The target is a bacterial peptidase M15.

Target sequence: MATRISEHFLREEFACNHCGELPYDPPRQLLEILEDLRAEFDSPVIITSGYRCPIHNRNVGGVKHSRHLEGDAADVKVKGVDPHDVYVFLDQRVGSLGGVGKYNSFTHVDTRGARARW

Starting nanobody, numbered sequentially along the chain: QVQLVESGGGLVQAGGSLRLSCAASGITLSGANMGWYRQAPGKERELVAGISLVVGITYYADSVKGRFTISRDNAKNTVYLQMNSLKPEDTAVYYCAAREGLRDRRKYWGQGTQVTVSS

Modelled complex:
Amino acid sequence: MATRISEHFLREEFACNHCGELPYDPPRQLLEILEDLRAEFDSPVIITSGYRCPIHNRNVGGVKHSRHLEGDAADVKVKGVDPHDVYVFLDQRVGSLGGVGKYNSFTHVDTRGARARW
Amino acid sequence: QVQLVESGGGLVQAGGSLRLSCAASGITLSGANMGWYRQAPGKERELVAGISLVVGITYYADSVKGRFTISRDNAKNTVYLQMNSLKPEDTAVYYCAAREGLRDRRKYWGQGTQVTVSS
């Protein structure tokens, strides 16, 4: 069932890739950040990983205290935009609200409530 | 009153080049998210290239990377799209669009300019 939780995002996009569960909707703060990202590049934002159940987090090599386990994180791509440029925007937009991580093919963002960068 | 006026479209052979222009009035392009979009018959409008607002970088659809270049002349309040190595699949109506701010401002569109690439 497709449930719209913000202008451009469906609830199902954040469900665990392994079990399909999503215990709670993503925080509104995370959704606002993702909608701003969508607007900055005016291009679809692809959620490559949202919530991870414990099994899935372990299977993908996630750390024990991954924010994906808490449901306030997303790994994202923007169609046609280099992950580095996505990182630069998210670094500025997120500030002290959470973590932003740079990877070769995606960017991690979360709303952990404290600045973290990698 | 915001107006975006595209120009520079036309008929060109495959492998050729065209330069599109979008002249703006009623909006200052240095404070706007600017982009070029295209729509072929029977297809959805798609992003071609843009200049982002917050970080101020250029970005491109995968299908045009390395061939198309977006640029801006703030003094002329004009944005350009240089299209090189054109292919028949680039045939479309090309639209300029602008938005002041990220999400809670209206997006403005030009009327479009036809680009036709013959094989």
């Amino acid at each position: 069932m497709a449930t719209r939780i913000s202008e451009h995002f469906l609830r199902e996009e954040f469900a665990c890739n392994h079990c399909g569960e999503l215990p709670y909707d993503p925080p509104r703060q995370l959704l606002e950040i993702l909608e701003d990202l969508r607007a900055e590049f005016d291009s679809p934002v692809i959620i490559t990983s949202g919530y991870r159940c414990p099994i899935h987090n372990r299977n993908v090599g996630g750390v024990k205290h991954s924010r994906h386990l808490e449901g306030d994180a997303a790994d994202v791509k923007v169609k046609g935009v280099d992950p580095h440029d996505v990182y630069v925007f998210l670094d500025q937009r997120v500030g002290s609200l959470g973590g932003v991580g740079k990877y070769n093919s995606f960017t991690h963002v979360d709303t952990r409530g404290a600045r973290a960068r990698w | 009153q915001v107006q975006l006026v595209e120009s520079g479209g036309g008929l060109v052979q495959a492998g050729g080049s065209l330069r599109l222009s979008c002249a703006a009035s009623g909006i200052t392009l240095s404070g706007a998210n600017m982009g070029w979009y295209r729509q072929a018959p029977g297809k959805e409008r798609e992003l071609v290239a843009g200049i982002s607002l917050v970080v101020g970088i250029t970005y491109y659809a995968d299908s045009v990377k390395g061939r198309f270049t977006i640029s801006r002349d703030n003094a002329k309040n004009t944005v350009y799209l240089q299209m090189n190595s054109l292919k028949p699949e680039d045939t479309a109506v090309y639209y300029c669009a602008a938005r002041e701010g990220l999400r809670d401002r209206r997006k403005y569109w030009g009327q479009g300019t036809q680009v036709t690439v013959s094989s």

All structures and binding outcomes described here come from computational prediction, not from measurement.

## Design 1

I57L and L102I replace Ile57 in CDR2, which packs against target Phe41 and Asp85, and Leu102 in CDR3, which rests on target Asp36, Ala39 and Glu40. Predicted affinity decreases, and the binder cannot be placed reliably. Both substitutions preserve size and hydrophobicity, so side-chain branching may matter at one or both sites.

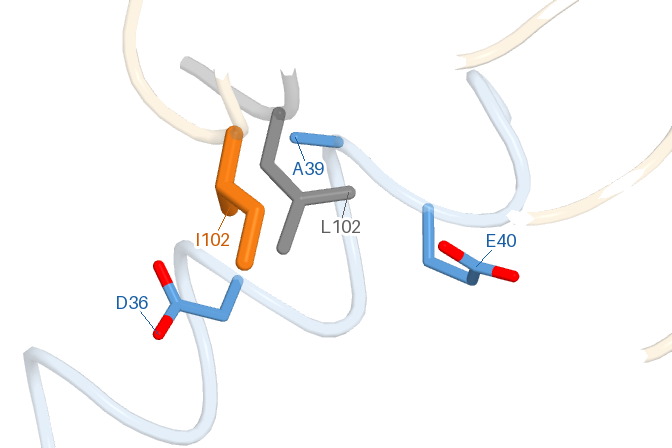
L102I near target Asp36, Ala39 and Glu40, with the old side chain gray, the new one orange and target residues blue. The close-ups each come from a single predicted structure, whose polar contacts are dashed; only those that persist from model to model count as bonds in the text.

## Design 2

M34L alters a CDR1 residue with no persistent target contact. V54L alters a CDR2 valine that touches target Glu40 and Phe89 and hydrogen-bonds to Glu40 through its backbone. The predicted effect is negative. No dependable binding mode emerges, leaving the cause unclear.

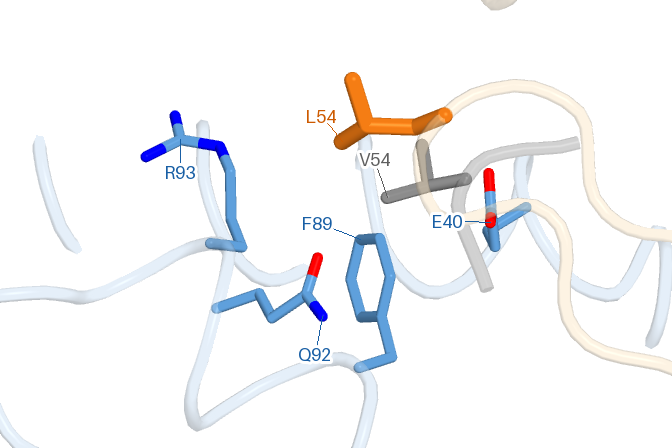
V54L beside target Glu40, Phe89, Gln92 and Arg93.

## Design 3

S52Q and L53F fall in CDR2. Ser52 hydrogen-bonds to target Glu40 and sits against Glu40 and Phe41, while the Leu53 backbone also bonds to Glu40. This design is expected to be a much weaker binder, with no well-defined placement. Larger side chains may crowd the loop that holds the glutamate.

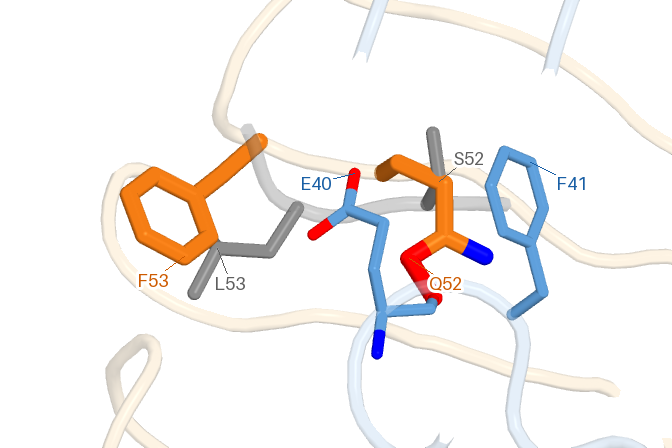
S52Q and L53F with target Glu40 and Phe41.

## Design 4

L102F and R103Y put two aromatic rings in CDR3. Leu102 lies on the target helix at Asp36, Ala39 and Glu40, and Arg103 forms salt bridges with Glu32 and Asp36 of that helix. Predicted affinity decreases sharply, and the complex becomes uncertain. Removing a positive charge from this acidic surface is a plausible cause, although the added bulk at 102 could contribute.

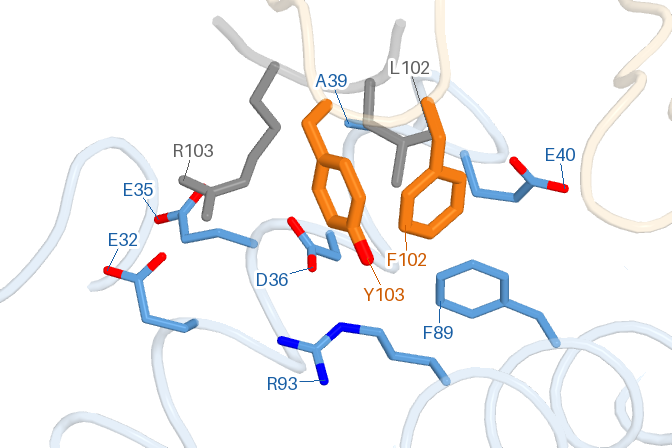
L102F and R103Y, overlaid on the parent pose, near target Glu32, Asp36, Ala39 and Glu40.

## Design 5

Y59F removes the hydroxyl from CDR2 Tyr59, which packs against target Phe41 and hydrogen-bonds to its backbone. L102A shortens the leucine on the acidic helix. The pair is predicted to be harmful, and the binder finds no reliable position. The loss could arise at either site.

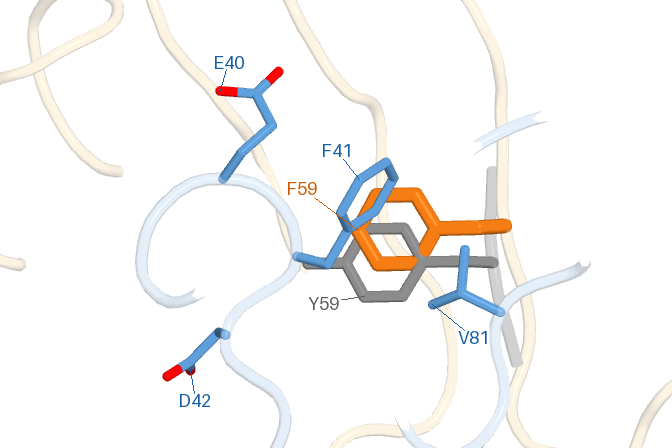
Y59F among target Glu40, Phe41, Asp42 and Val81.

## Design 6

M34L, at the noncontacting CDR1 position, is now combined with K107R, at a CDR3 lysine that forms a salt bridge with target Asp42. Predicted affinity increases, and both substitutions enter the parent sequence.

Arg107 keeps the salt bridge and adds a hydrogen bond to the Asp42 backbone, while Leu34 still makes no lasting contact. The binder shifts, bringing its Leu53 against target Glu40 and breaking its Tyr37 hydrogen bond to Asp42. Arginine's additional donors may explain the gain, though an indirect role for Leu34 is possible.

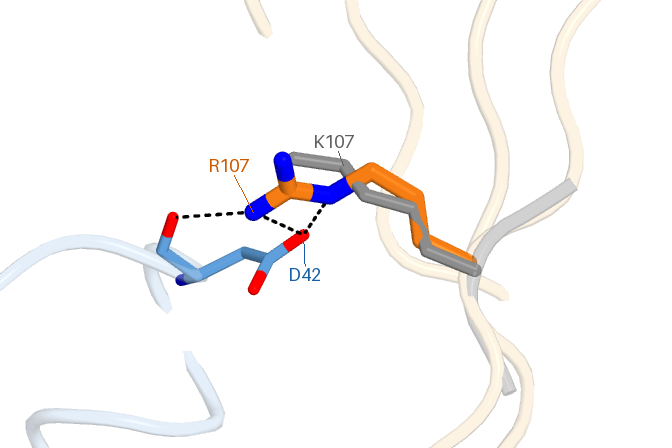
K107R at target Asp42, with the old binder overlaid on the new pose.

## Design 7

T58K changes a CDR2 threonine that only grazes target Asp85, and R107N replaces the arginine paired with target Asp42. The predicted effect is strongly negative, with no trustworthy placement. Asparagine is short and neutral, so losing the salt bridge is a likely contributor.

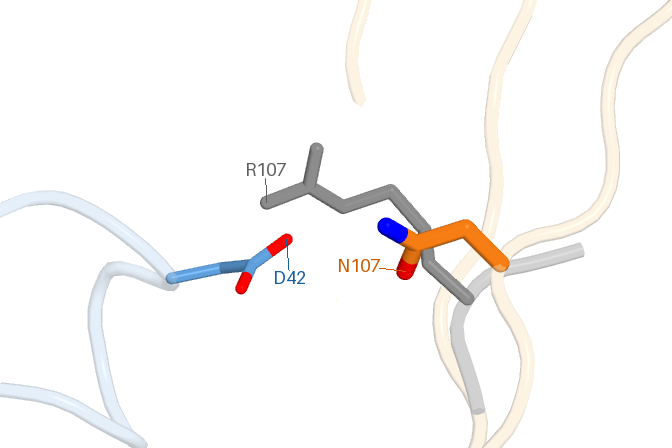
R107N beside target Asp42.

## Design 8

Y59F is paired with R107Y. In the parent sequence, Tyr59 touches target Phe41 and Val81 and bonds to the Phe41 backbone, while Arg107 holds Asp42. A weaker binder is expected.

Phe59 retains only the Phe41 packing, and Tyr107 offers Asp42 a hydrogen bond in place of the salt bridge. A neutral donor probably serves this carboxylate less well than a cation, but the two effects cannot be separated.

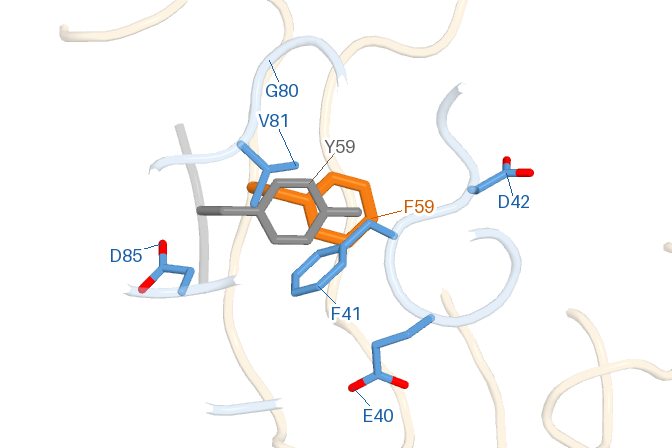
Y59F near target Phe41, Asp42, Val81 and Asp85.

## Design 9

N33V replaces CDR1 Asn33, which bonds to the backbone of target Glu40 and touches Asp42. L102Y replaces a leucine that now only brushes target Ala39. Predicted affinity decreases greatly, and the binding mode is unresolved. Valine cannot supply the side-chain hydrogen bond, and tyrosine may fit poorly against the helix.

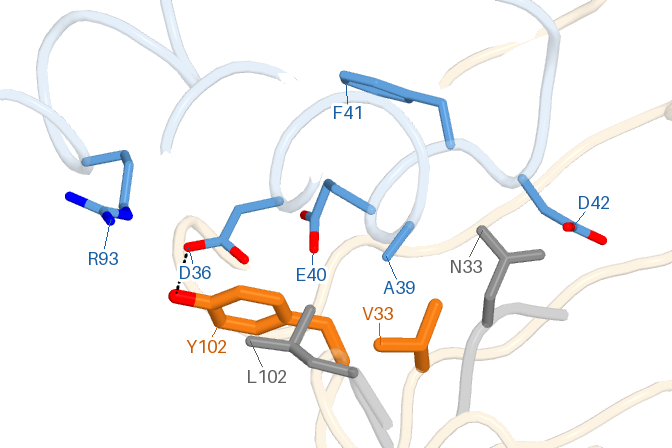
N33V and L102Y around target Asp36, Ala39, Glu40 and Asp42.

## Design 10

N33R replaces the asparagine bonded to the target's Glu40 backbone, and R107K restores the original lysine opposite target Asp42. The combination is predicted to be very harmful and yields no convincing complex. Since lysine supports binding in the starting model, suspicion falls mainly on Arg33, which may be too long for this site.

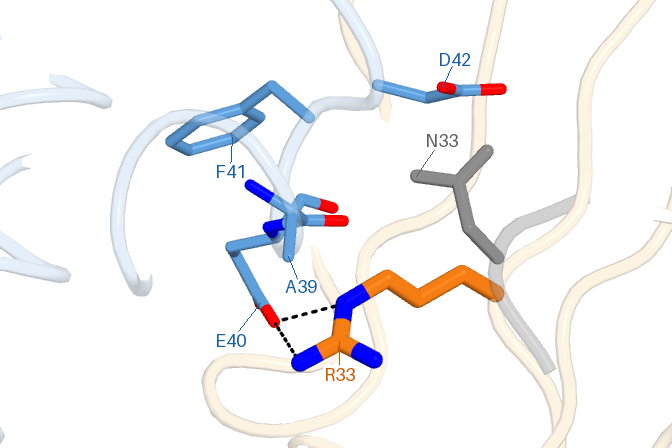
N33R beside target Ala39, Glu40, Phe41 and Asp42.

## Design 11

I57V trims the isoleucine touching target Phe41, Asp85, Val88 and Phe89. Y59R replaces the tyrosine lying against target Phe41 and Val81. Together they are predicted to be harmless but of no clear benefit, and the parent sequence is retained.

The binder shifts, and Val57 reaches only Phe41 and Asp85. Arg59 keeps the hydrogen bond to the Phe41 backbone but loses the packing. Contacts gained elsewhere, including the bond from binder Tyr37 to target Asp42, may compensate.

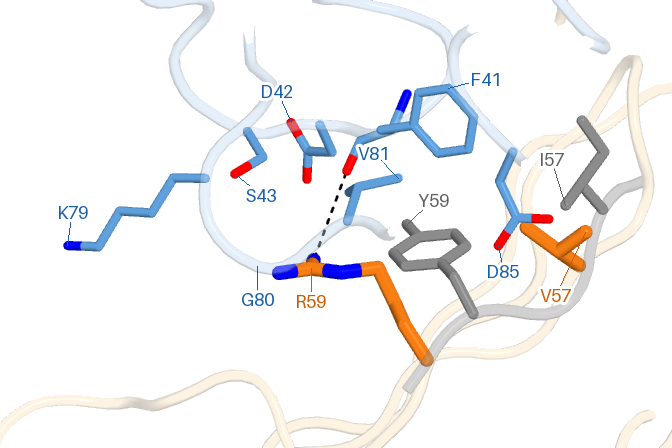
Y59R and I57V near target Phe41, Val81 and Asp85.

## Design 12

I57R and L102K introduce positive charges where Ile57 meets the target patch around Phe41 and Phe89 and where Leu102 skims target Ala39. Predicted affinity decreases steeply, and no pose is well supported. Despite the acidic residues nearby, placing arginine against a largely hydrophobic patch is probably costly.

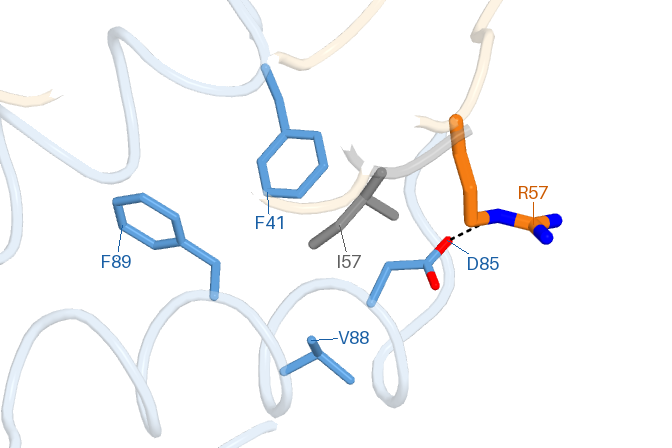
I57R facing target Phe41, Asp85, Val88 and Phe89.

## Design 13

T58D alters the threonine in marginal contact with target Asp85, and R107H alters the arginine bridging to target Asp42. The design is expected to bind much more weakly, and its placement is uncertain. Asp58 could repel Asp85, while the shorter, mostly neutral histidine is unlikely to preserve the salt bridge.

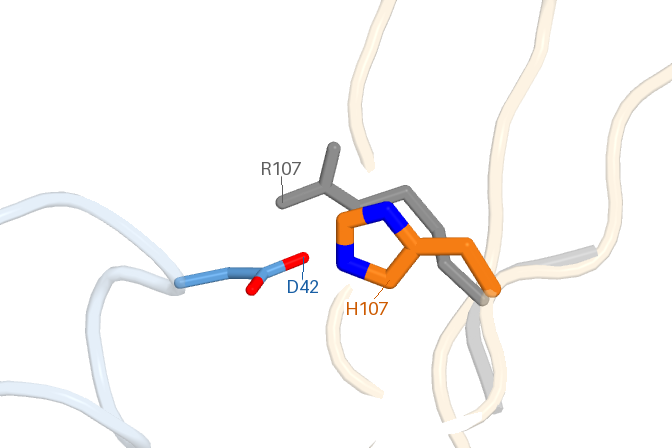
R107H, overlaid on the parent pose, beside target Asp42.

## Design 14

S52D and V55T change two CDR2 residues that hydrogen-bond to target Glu40. Ser52 also touches target Phe41, and Val55 packs against Glu40 and Phe89. The predicted effect is large and negative, with no settled binding mode. Asp52 would put one carboxylate beside another, and Thr55 would bring a hydroxyl to an aromatic surface. Either could be unfavorable.

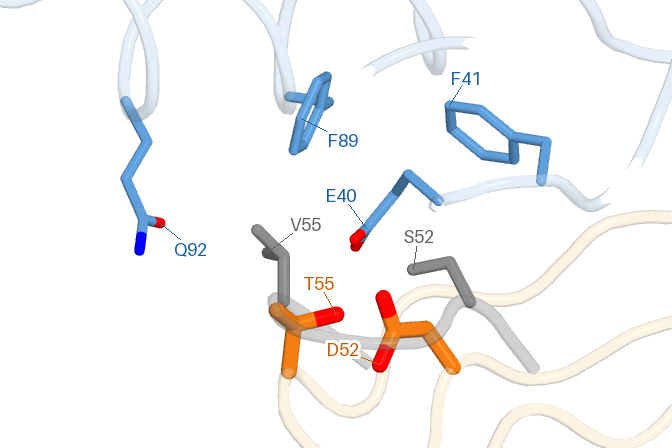
V55T and S52D, overlaid on the parent pose, near target Glu40, Phe41 and Phe89.

## Design 15

N33P replaces the asparagine bonded to the target's Glu40 backbone, and R105K replaces a CDR3 arginine that packs and forms a salt bridge with target Glu7. Predicted affinity decreases.

In a shifted pose, Lys105 keeps the salt bridge but not the packing, and Pro33 has no consistent target contact. Proline's inability to donate a hydrogen bond is a likely part of the explanation.

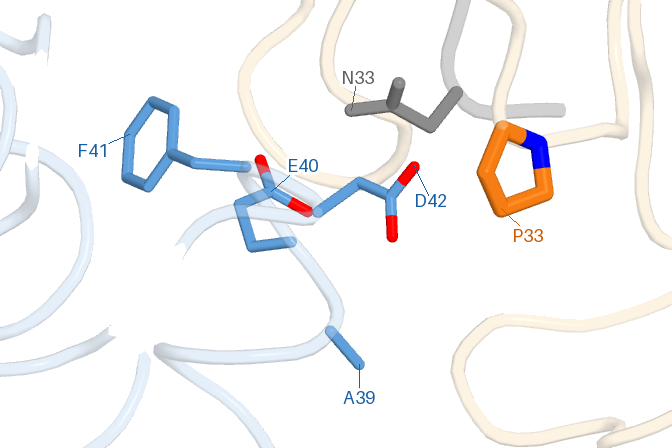
N33P near target Ala39, Glu40, Phe41 and Asp42.

## Design 16

I57V and Y59V place valines at the two CDR2 positions that share target Phe41. Ile57 also touches target Asp85, Val88 and Phe89, while Tyr59 touches Val81 and bonds to the Phe41 backbone. A much stronger binder is expected, and this becomes the parent sequence.

Val57 packs against Phe41 and Asp85, and Val59 against Phe41 and Val81. As the binder shifts, its framework residues Tyr37 and Leu47 engage target Asp42, and its Asn33 bonds to the Ala39 backbone. Design 11 differs only at 59, so valine there is clearly preferred to arginine. A compact hydrophobic group may allow better seating, and the tyrosine's hydrogen bond appears dispensable in this setting.

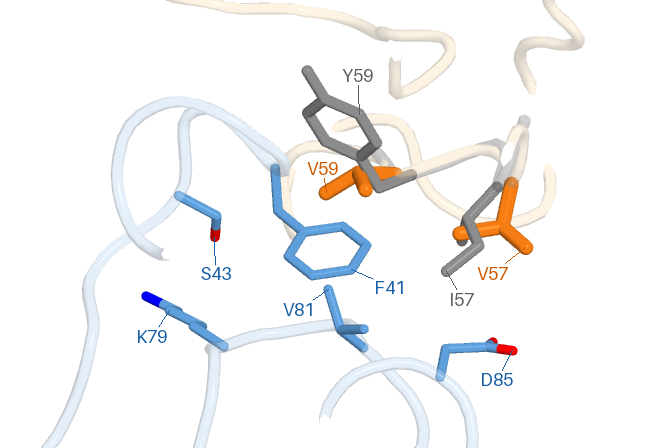
Y59V and I57V near target Phe41, Val81 and Asp85, with the old binder overlaid on the new pose.

## Design 17

N33Q lengthens the asparagine bonded to the backbone of target Ala39 and Glu40. V54Y enlarges the valine resting on target Glu40 and Phe89. The pair is predicted to be helpful and is carried forward.

Both new residues keep their predecessors' contacts, and binder Arg99 gains a hydrogen bond to the Ala39 backbone. Glutamine preserves the amide chemistry, and tyrosine may cover Phe89 more fully, but neither can be credited alone.

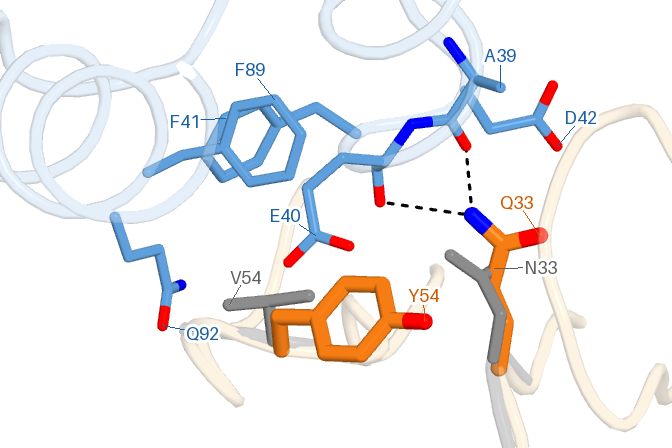
V54Y and N33Q around target Ala39, Glu40 and Phe89.

## Design 18

Y54K replaces the tyrosine against target Glu40 and Phe89. L102I alters the leucine now touching target Asp36, Ala39, Glu40 and Phe89. Predicted affinity decreases markedly.

Lys54 keeps the same partners, but Ile102 loses Ala39 and Phe89. Binder Val59 also leaves target Phe41, and binder Arg103 loses its salt bridge with Glu32. L102I appears in design 1 as well, suggesting that β-branching fits poorly here, although a charge beside Phe89 could also be costly.

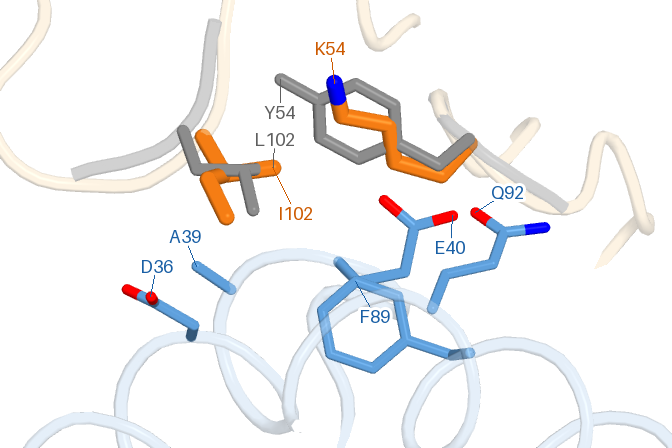
L102I and Y54K near target Asp36, Ala39, Glu40 and Phe89.

## Final design and target preferences

Design 17 is the best overall. It carries N33Q, M34L, V54Y, I57V, Y59V and K107R, has a confidently modelled interface, and is predicted to bind far more strongly than the starting nanobody.

Final sequence: QVQLVESGGGLVQAGGSLRLSCAASGITLSGAQLGWYRQAPGKERELVAGISLYVGVTVYADSVKGRFTISRDNAKNTVYLQMNSLKPEDTAVYYCAAREGLRDRRRYWGQGTQVTVSS

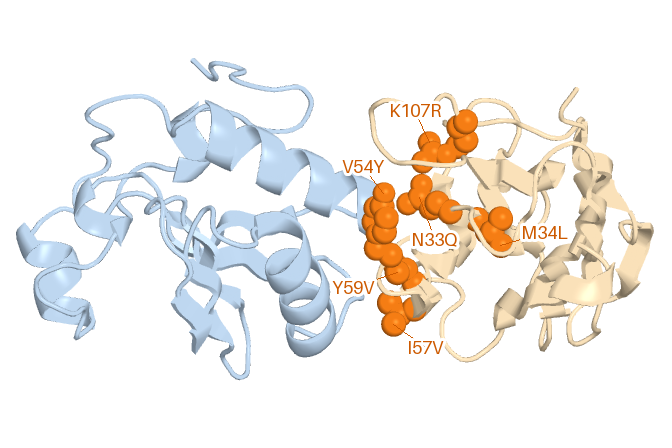
The final complex, with the target pale blue, the binder pale orange and side chains that differ from the start as orange spheres.

The predictions favor a binder that surrounds target Ala39 through Asp42, at the end of an acidic helix. Target Glu40 is held by binder Ser52 and the backbone of residues 53 to 55, while an amide at binder position 33 bonds to the Ala39 and Glu40 backbone. Positive charges are favored at binder position 103, opposite target Glu32 and Asp36, and at 107, where arginine joins Tyr37 and Leu47 around Asp42. The target's hydrophobic patch of Phe41, Val81, Val88 and Phe89 suits valines at binder positions 55, 57 and 59, with Tyr54 and Leu102 alongside.

Because every design changes two residues, individual assignments remain tentative. Within that limit, the predictions argue against enlarging or acidifying binder position 52, losing the amide at 33, removing the charge at 103 or 107, and placing positive charges at 54 or 57. They also favor keeping Leu102, since every design that replaces it is predicted to bind more weakly.